# Replacements in a nanobody against a BolA family regulator

The nanobody covers a mostly helical surface of a BolA family transcriptional regulator from Alphaproteobacteria. A patch of phenylalanine and methionine side chains lies there beside a run of polar and charged residues.

Target: MNAKIKISTSIEQKLKKEFSPIKLIIQDVSEMHRGHAGFKEGGESHFIIKIKSNFFKNMNKLQIHRSINEVLNEEWANGVHSISIQTEF

Starting nanobody: QVQLQESGGGLVQAGGSLRLSCAASGGTSRIRFMAWFRQAPGKAREFAAGINLVIDMTDYEDSVKGRFTISRDNAKNTMYLQMNSLKPEDTAVYYCAAREKYSLLIPTSESEYDYWGKGTQVTVSS

The two are predicted to dock like this:
């Protein structure tokens, strides 16, 4: 990819493709972590992801977290410091 | 690169059992899926069983469900296929395959797999 896409947009595209979520909310919470490890000016370092998917019916929380993190391995490499995954909301 | 070596094939009577092994070496930490494909005489190579190594979930082709079971030994980088209640229709060359790219569902098309073993013959006599 030659153009730089926002990390939040890349996260949304990948999670929609892989999990076909019924509901997906991605919150950039980087400003709440100003002054702490991993903070990056301009945001996109700390996220809360709220996701509901029928694929999770047969998965426990650890499996869901591992699968999401593998889907987002490039985003972890490109500056994401923290992702909180919520499946009950 | 990743190398895969199958073993454990042979001749067995119908109703019998065999266990196949697939030993992996060379960069195995990058592998996200392993699978068994099989090619019966005169037929295309087709998915039989697979495992998502990230979440330890398995999937099986309908004709082998309940008879075949994948397991693994992470210390030996080895995947096994326990084949029980074997039928003449299970006669095939069995191939081990591996894939690096992650997806949620286990890929069942051979074109999705990056690395292949040489195969091991399983012959089930009636």
């Amino acid at each position: 990819m030659n153009a730089k896409i926002k990390i939040s947009t890349s996260i949304e595209q990948k999670l929609k493709k892989e999990f076909s979520p019924i509901k997906l909310i991605i919150q950039d919470v980087s400003e709440m972590h100003r002054g702490h490890a991993g903070f990056k000016e301009g945001g996109e370092s700390h996220f809360i992801i709220k996701i509901k998917s029928n694929f999770f019916k047969n998965m426990n929380k650890l499996q869901i977290h591992r699968s999401i993190n593998e889907v987002l391995n490039e985003e972890w490499a490109n500056g994401v410091h923290s992702i909180s995954i919520q499946t009950e909301f | 690169q990743v190398q895969l070596q199958e073993s454990g094939g042979g001749l067995v009577q119908a109703g019998g059992s065999l266990r196949l092994s697939c030993a992996a070496s060379g960069g195995t930490s990058r592998i996200r899926f392993m699978a068994w494909f099989r090619q019966a005489p005169g037929k295309a190579r087709e998915f039989a069983a697979g495992i998502n190594l990230v979440i330890d979930m398995t999937d099986y082709e309908d004709s082998v469900k309940g008879r075949f079971t994948i397991s693994r030994d992470n210390a030996k980088n080895t995947m096994y296929l326990q084949m029980n209640s074997l039928k003449p229709e299970d006669t095939a060359v069995y191939y081990c395959a591996a894939r690096e790219k992650y997806s949620l569902l286990i890929p069942t098309s051979e074109s999705e797999y990056d690395y292949w073993g040489k195969g091991t013959q399983v012959t089930v006599s009636s």

Residues are numbered sequentially along each chain, without an antibody numbering scheme. All structures are computed, and their effects on binding are estimates that no experiment has tested.

## 1. I55S/L105W

Binder I55, in CDR2, packs against target Q63 and shares a backbone hydrogen bond with it, while L105, in CDR3, rests on target F55. In the I55S/L105W variant, predicted recognition of the target is far poorer than in the starting design. No reliable pose emerges. Lost nonpolar surface or the bulk of tryptophan could be responsible.

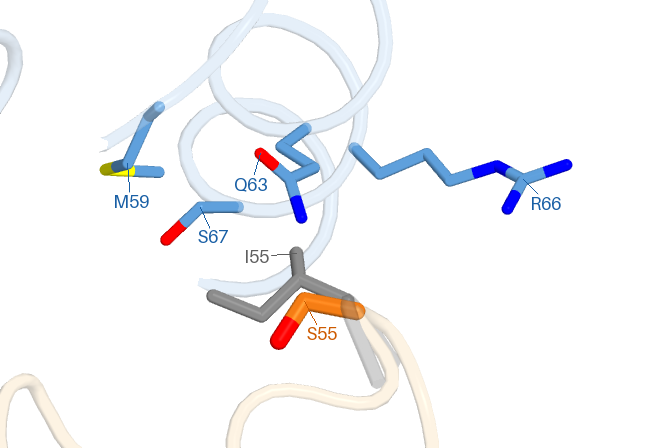
I55S near target M59, Q63, R66 and S67, with the old side chain gray, the new one orange and target residues blue. Only one of the repeated predictions is pictured each time, with dashes for its possible hydrogen bonds; the discussion ignores those that don't recur across predictions.

## 2. Y102F

Binder Y102, in CDR3, hydrogen-bonds to target S67 and packs against S67, E70 and V71. The binder with Y102F is predicted to underperform the starting design. Phenylalanine keeps the packing but lacks the hydroxyl, so the missing hydrogen bond is the likely cause.

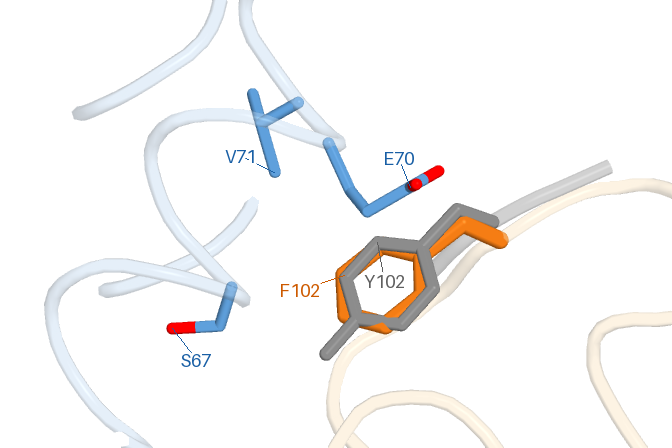
Y102F with target S67, E70 and V71.

## 3. Y102L/L104F

This candidate replaces Y102 along with its CDR3 neighbor L104, which contacts target F19, F55 and M59 and forms a backbone hydrogen bond with E18. Its modeled binding is much weaker than that of the starting design, and its placement is uncertain. Leucine cannot hydrogen-bond to target S67, and phenylalanine may crowd the hydrophobic patch, but the two effects cannot be separated.

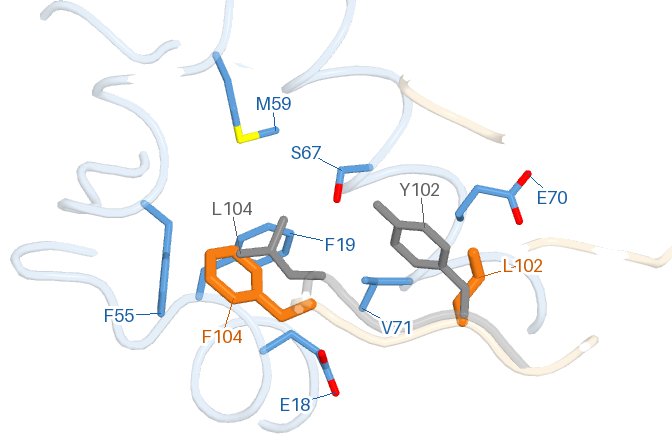
Y102L/L104F with target E18, F19, F55, M59, S67, E70 and V71.

## 4. Y102H/S103A

Binder Y102, the partner of target S67, changes together with S103, which only grazes target E18. Predicted recognition is far poorer than in the starting design, with no dependable pose. The shorter histidine may not reach S67, although alanine could also alter the loop.

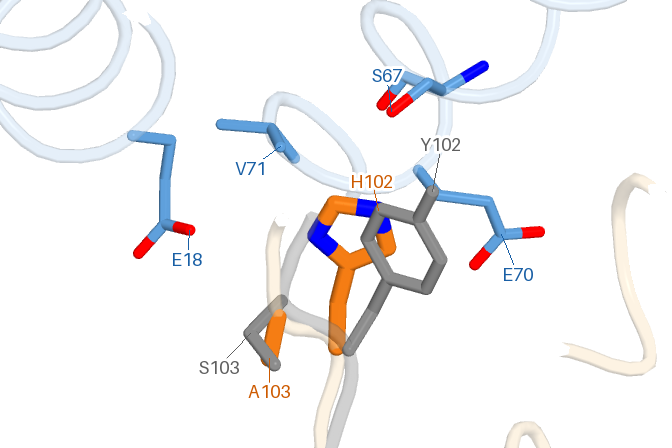
Y102H/S103A with target E18, S67, E70 and V71.

## 5. V54I

Binder V54, in CDR2, lies against target R66 and E70. The binder with V54I is predicted to outbind the starting design. Isoleucine touches the same residues, and its extra carbon probably fits more snugly against the aliphatic parts of their side chains. V54I is carried forward as the best design so far.

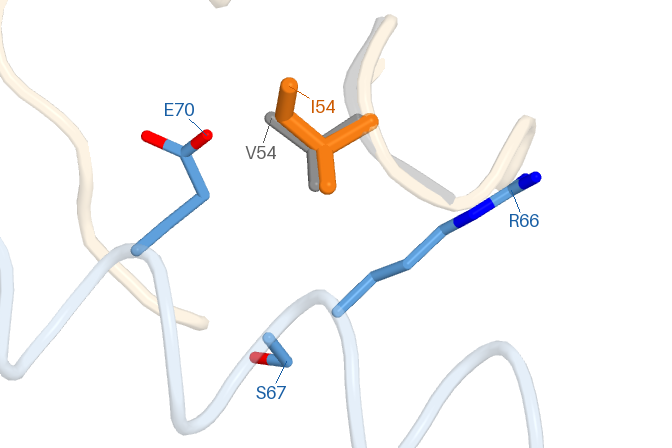
V54I with target R66, S67 and E70.

## 6. I54L/Y102N

This pair replaces the new I54, against target R66 and E70, and Y102, against target S67, E70 and V71. Computed binding is much weaker than that of the best design so far, and the model settles on no clear pose. Asparagine gives up the ring and its reach, while leucine shifts the branch point. Either could disturb the fit.

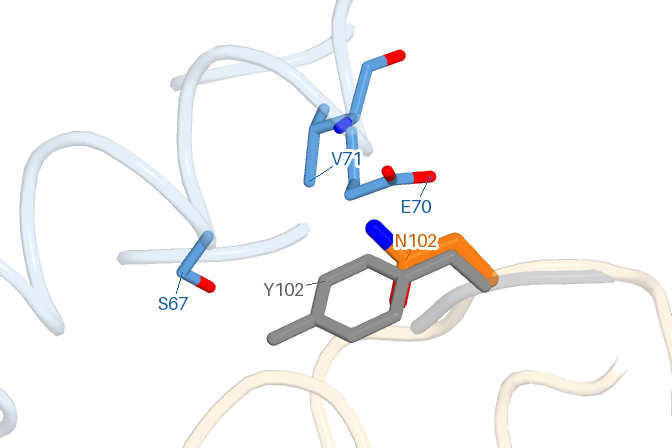
Y102N with target S67, E70 and V71.

## 7. R32K/L104V

Binder R32, in CDR1, packs on target E70 and forms a salt bridge with it, and L104 occupies the hydrophobic patch beside target E18. In this variant, predicted recognition is poorer than in the best design so far. Lysine preserves both interactions with E70. Valine still touches target F19 and F55 but loses M59 and the backbone bond to E18, while binder L105 picks up packing on F55. The shorter valine is the likelier cause, though R32K may contribute.

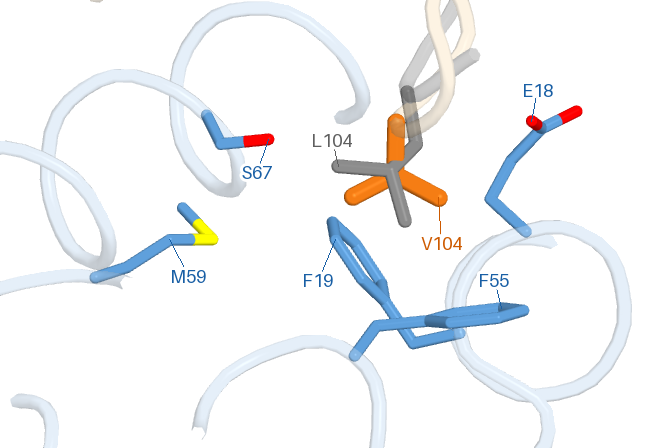
L104V with target E18, F19, F55, M59 and S67.

## 8. I55T

Threonine replaces binder I55, the residue against target Q63. The binder with I55T is expected to fall far short of the best design so far. Both the backbone hydrogen bond and the packing persist, and binder M57 gains contact with target M59, so the contacts do not explain the drop. A smaller, more polar side chain may cover this site less well.

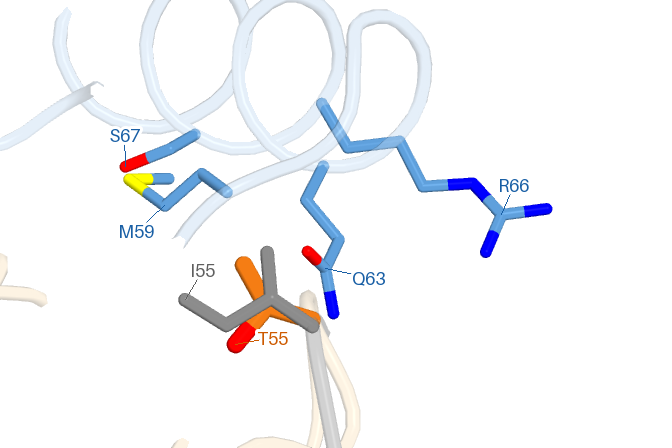
I55T with target M59, Q63, R66 and S67.

## 9. I55S

Serine now replaces I55, beside target Q63, with no accompanying replacement. Modeled binding is much weaker than that of the best design so far, and no trustworthy pose appears. Lost nonpolar bulk is again a plausible reason. I55S could thus account for the first candidate's result, leaving the effect of L105W unknown.

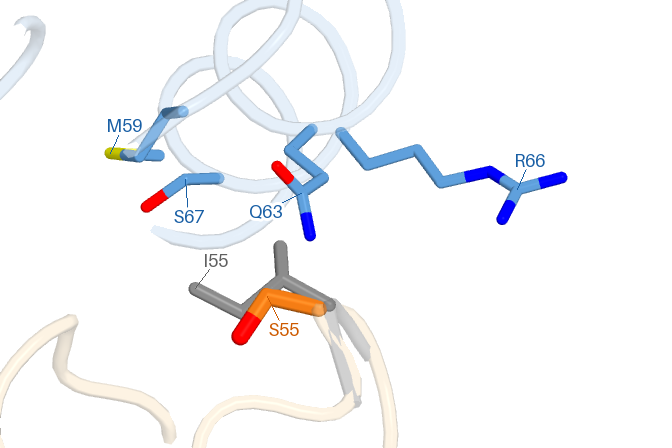
I55S with target M59, Q63, R66 and S67.

## 10. I54F/M57F

Two CDR2 residues become phenylalanine: I54, against target R66 and E70, and M57, which only brushes target N58, M59 and Q63. Predicted recognition is far poorer than in the best design so far, and the binder's position is unresolved. Either ring may be too bulky for its site.

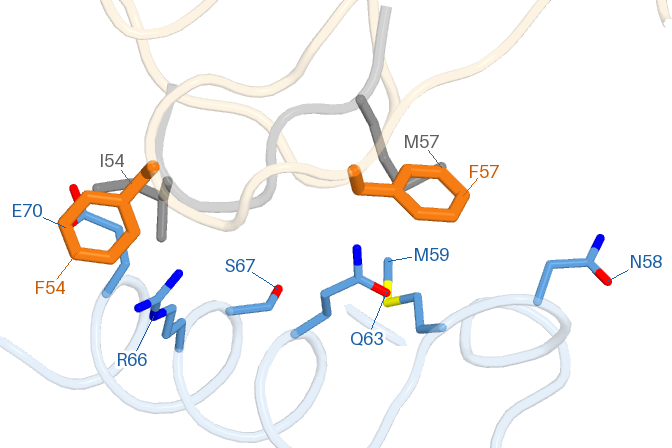
I54F/M57F with target N58, M59, Q63, R66, S67 and E70.

## 11. R32Y

Tyrosine replaces binder R32, the salt-bridge partner of target E70. This binder is predicted to underperform the best design so far by a wide margin, and it has no well-defined pose. A neutral ring cannot form the salt bridge, which suggests that the positive charge helps anchor CDR1.

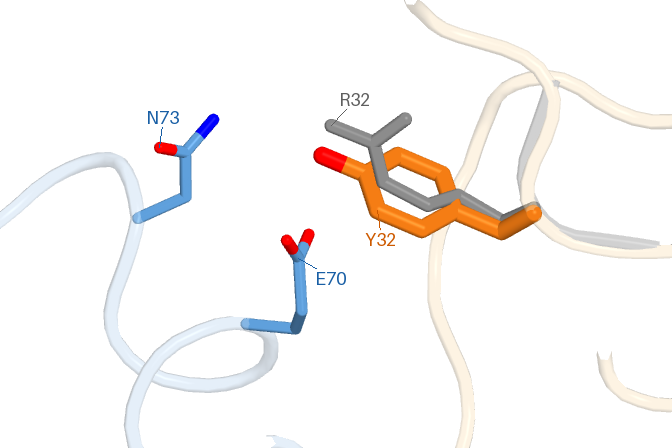
R32Y with target E70 and N73.

## 12. I54F

Here phenylalanine alone replaces binder I54, which packs on target R66 and E70. Computed binding is much weaker than that of the best design so far, with no reliable placement. The site apparently accepts the step from valine to isoleucine but not a rigid ring. This could explain the I54F/M57F result without implicating M57F.

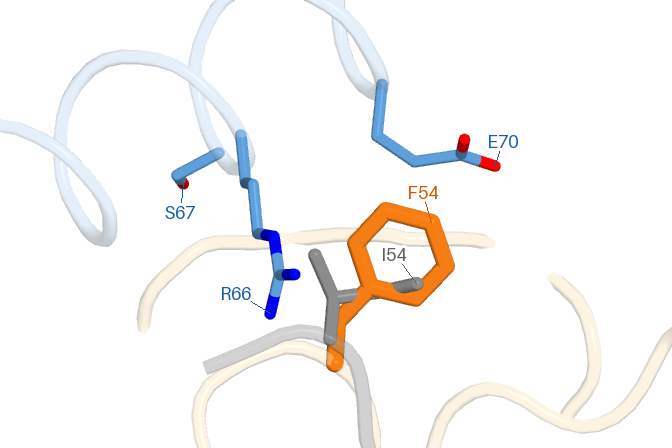
I54F with target R66, S67 and E70.

## 13. I55K

Lysine takes the place of binder I55, next to target Q63. In the I55K variant, predicted recognition is far poorer than in the best design so far, and the pose is uncertain. Length evidently does not make up for the loss of a branched nonpolar side chain, and target R66 may also repel the charge.

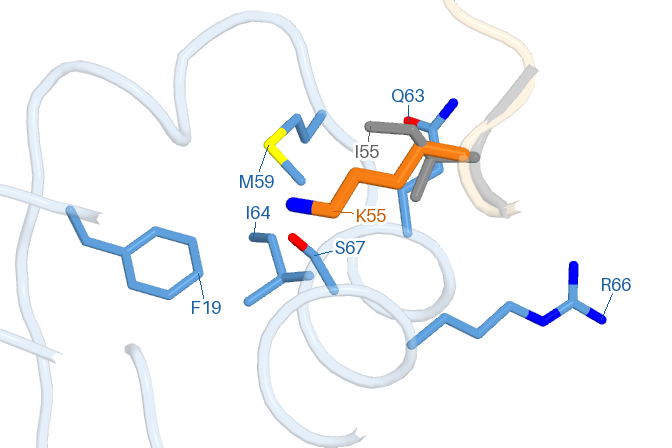
I55K with target F19, M59, Q63, I64, R66 and S67.

## 14. Y102F

Y102F returns on the V54I background, where the tyrosine hydrogen-bonds to target S67. The binder is predicted to trail the best design so far by a large margin. Packing on target S67, E70 and V71 again survives while the hydrogen bond disappears, strengthening the inference that the hydroxyl matters.

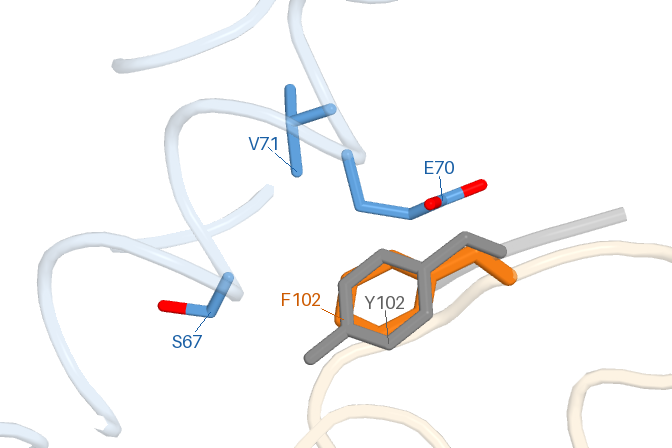
Y102F with target S67, E70 and V71.

## 15. I55N

Asparagine replaces binder I55 at its contact with target Q63. Modeled binding is much weaker than that of the best design so far, and no convincing pose forms. Although an amide could in principle pair with glutamine, this result joins those for serine, threonine and lysine in suggesting a need for nonpolar packing.

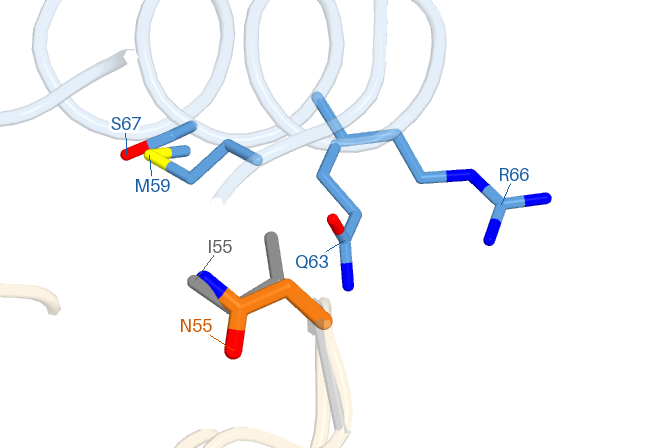
I55N with target M59, Q63, R66 and S67.

## 16. F33L/M57K

Binder F33, in CDR1, has no steady contact with the target, and M57 lightly touches target N58, M59 and Q63. In the F33L/M57K variant, predicted recognition is improved over the best design so far. K57 forms a hydrogen bond to the backbone of target N58, binder L105 gains packing on target F55, and L33 still makes no steady contact. The new bond is a plausible reason, but F33L may help indirectly, and neither replacement is tested alone. Both are carried forward.

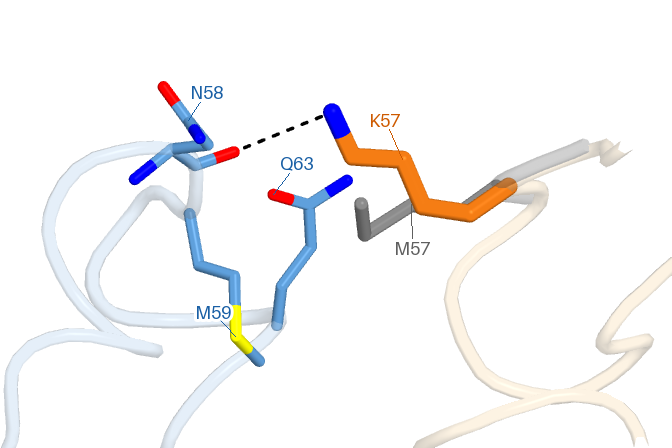
M57K with target N58, M59 and Q63.

## The best design and what the target favors

The best design overall carries F33L/V54I/M57K. It is predicted to bind far better than the starting nanobody, with moderate confidence in the modeled interface.

Final nanobody: QVQLQESGGGLVQAGGSLRLSCAASGGTSRIRLMAWFRQAPGKAREFAAGINLIIDKTDYEDSVKGRFTISRDNAKNTMYLQMNSLKPEDTAVYYCAAREKYSLLIPTSESEYDYWGKGTQVTVSS

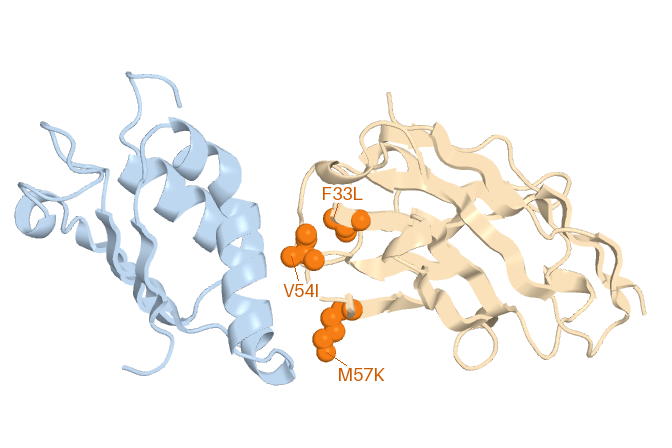
The final complex, with the target pale blue, the binder pale orange and side chains that differ from the start as orange spheres.

Along the target's polar helix, the predictions favor a positive charge at binder position 32 for E70, isoleucine at 54 against R66 and E70, and isoleucine at 55 against Q63. At 102 they favor tyrosine, whose ring packs while its hydroxyl bonds to target S67.

On the hydrophobic patch, binder L104 spans target F19, F55 and M59 and bonds through the backbone with E18, while L105 adds contact with F55. Both leucines appear worth keeping, although neither is replaced alone. Lysine at binder position 57, which reaches the backbone of target N58, is favored in combination with L33. Binder K101 lies near the like-charged target K17, a possible repulsion that remains unexplored.

The predictions argue against polar or charged side chains at binder position 55, aromatic rings at 32 or 54, and removal of the hydroxyl at 102.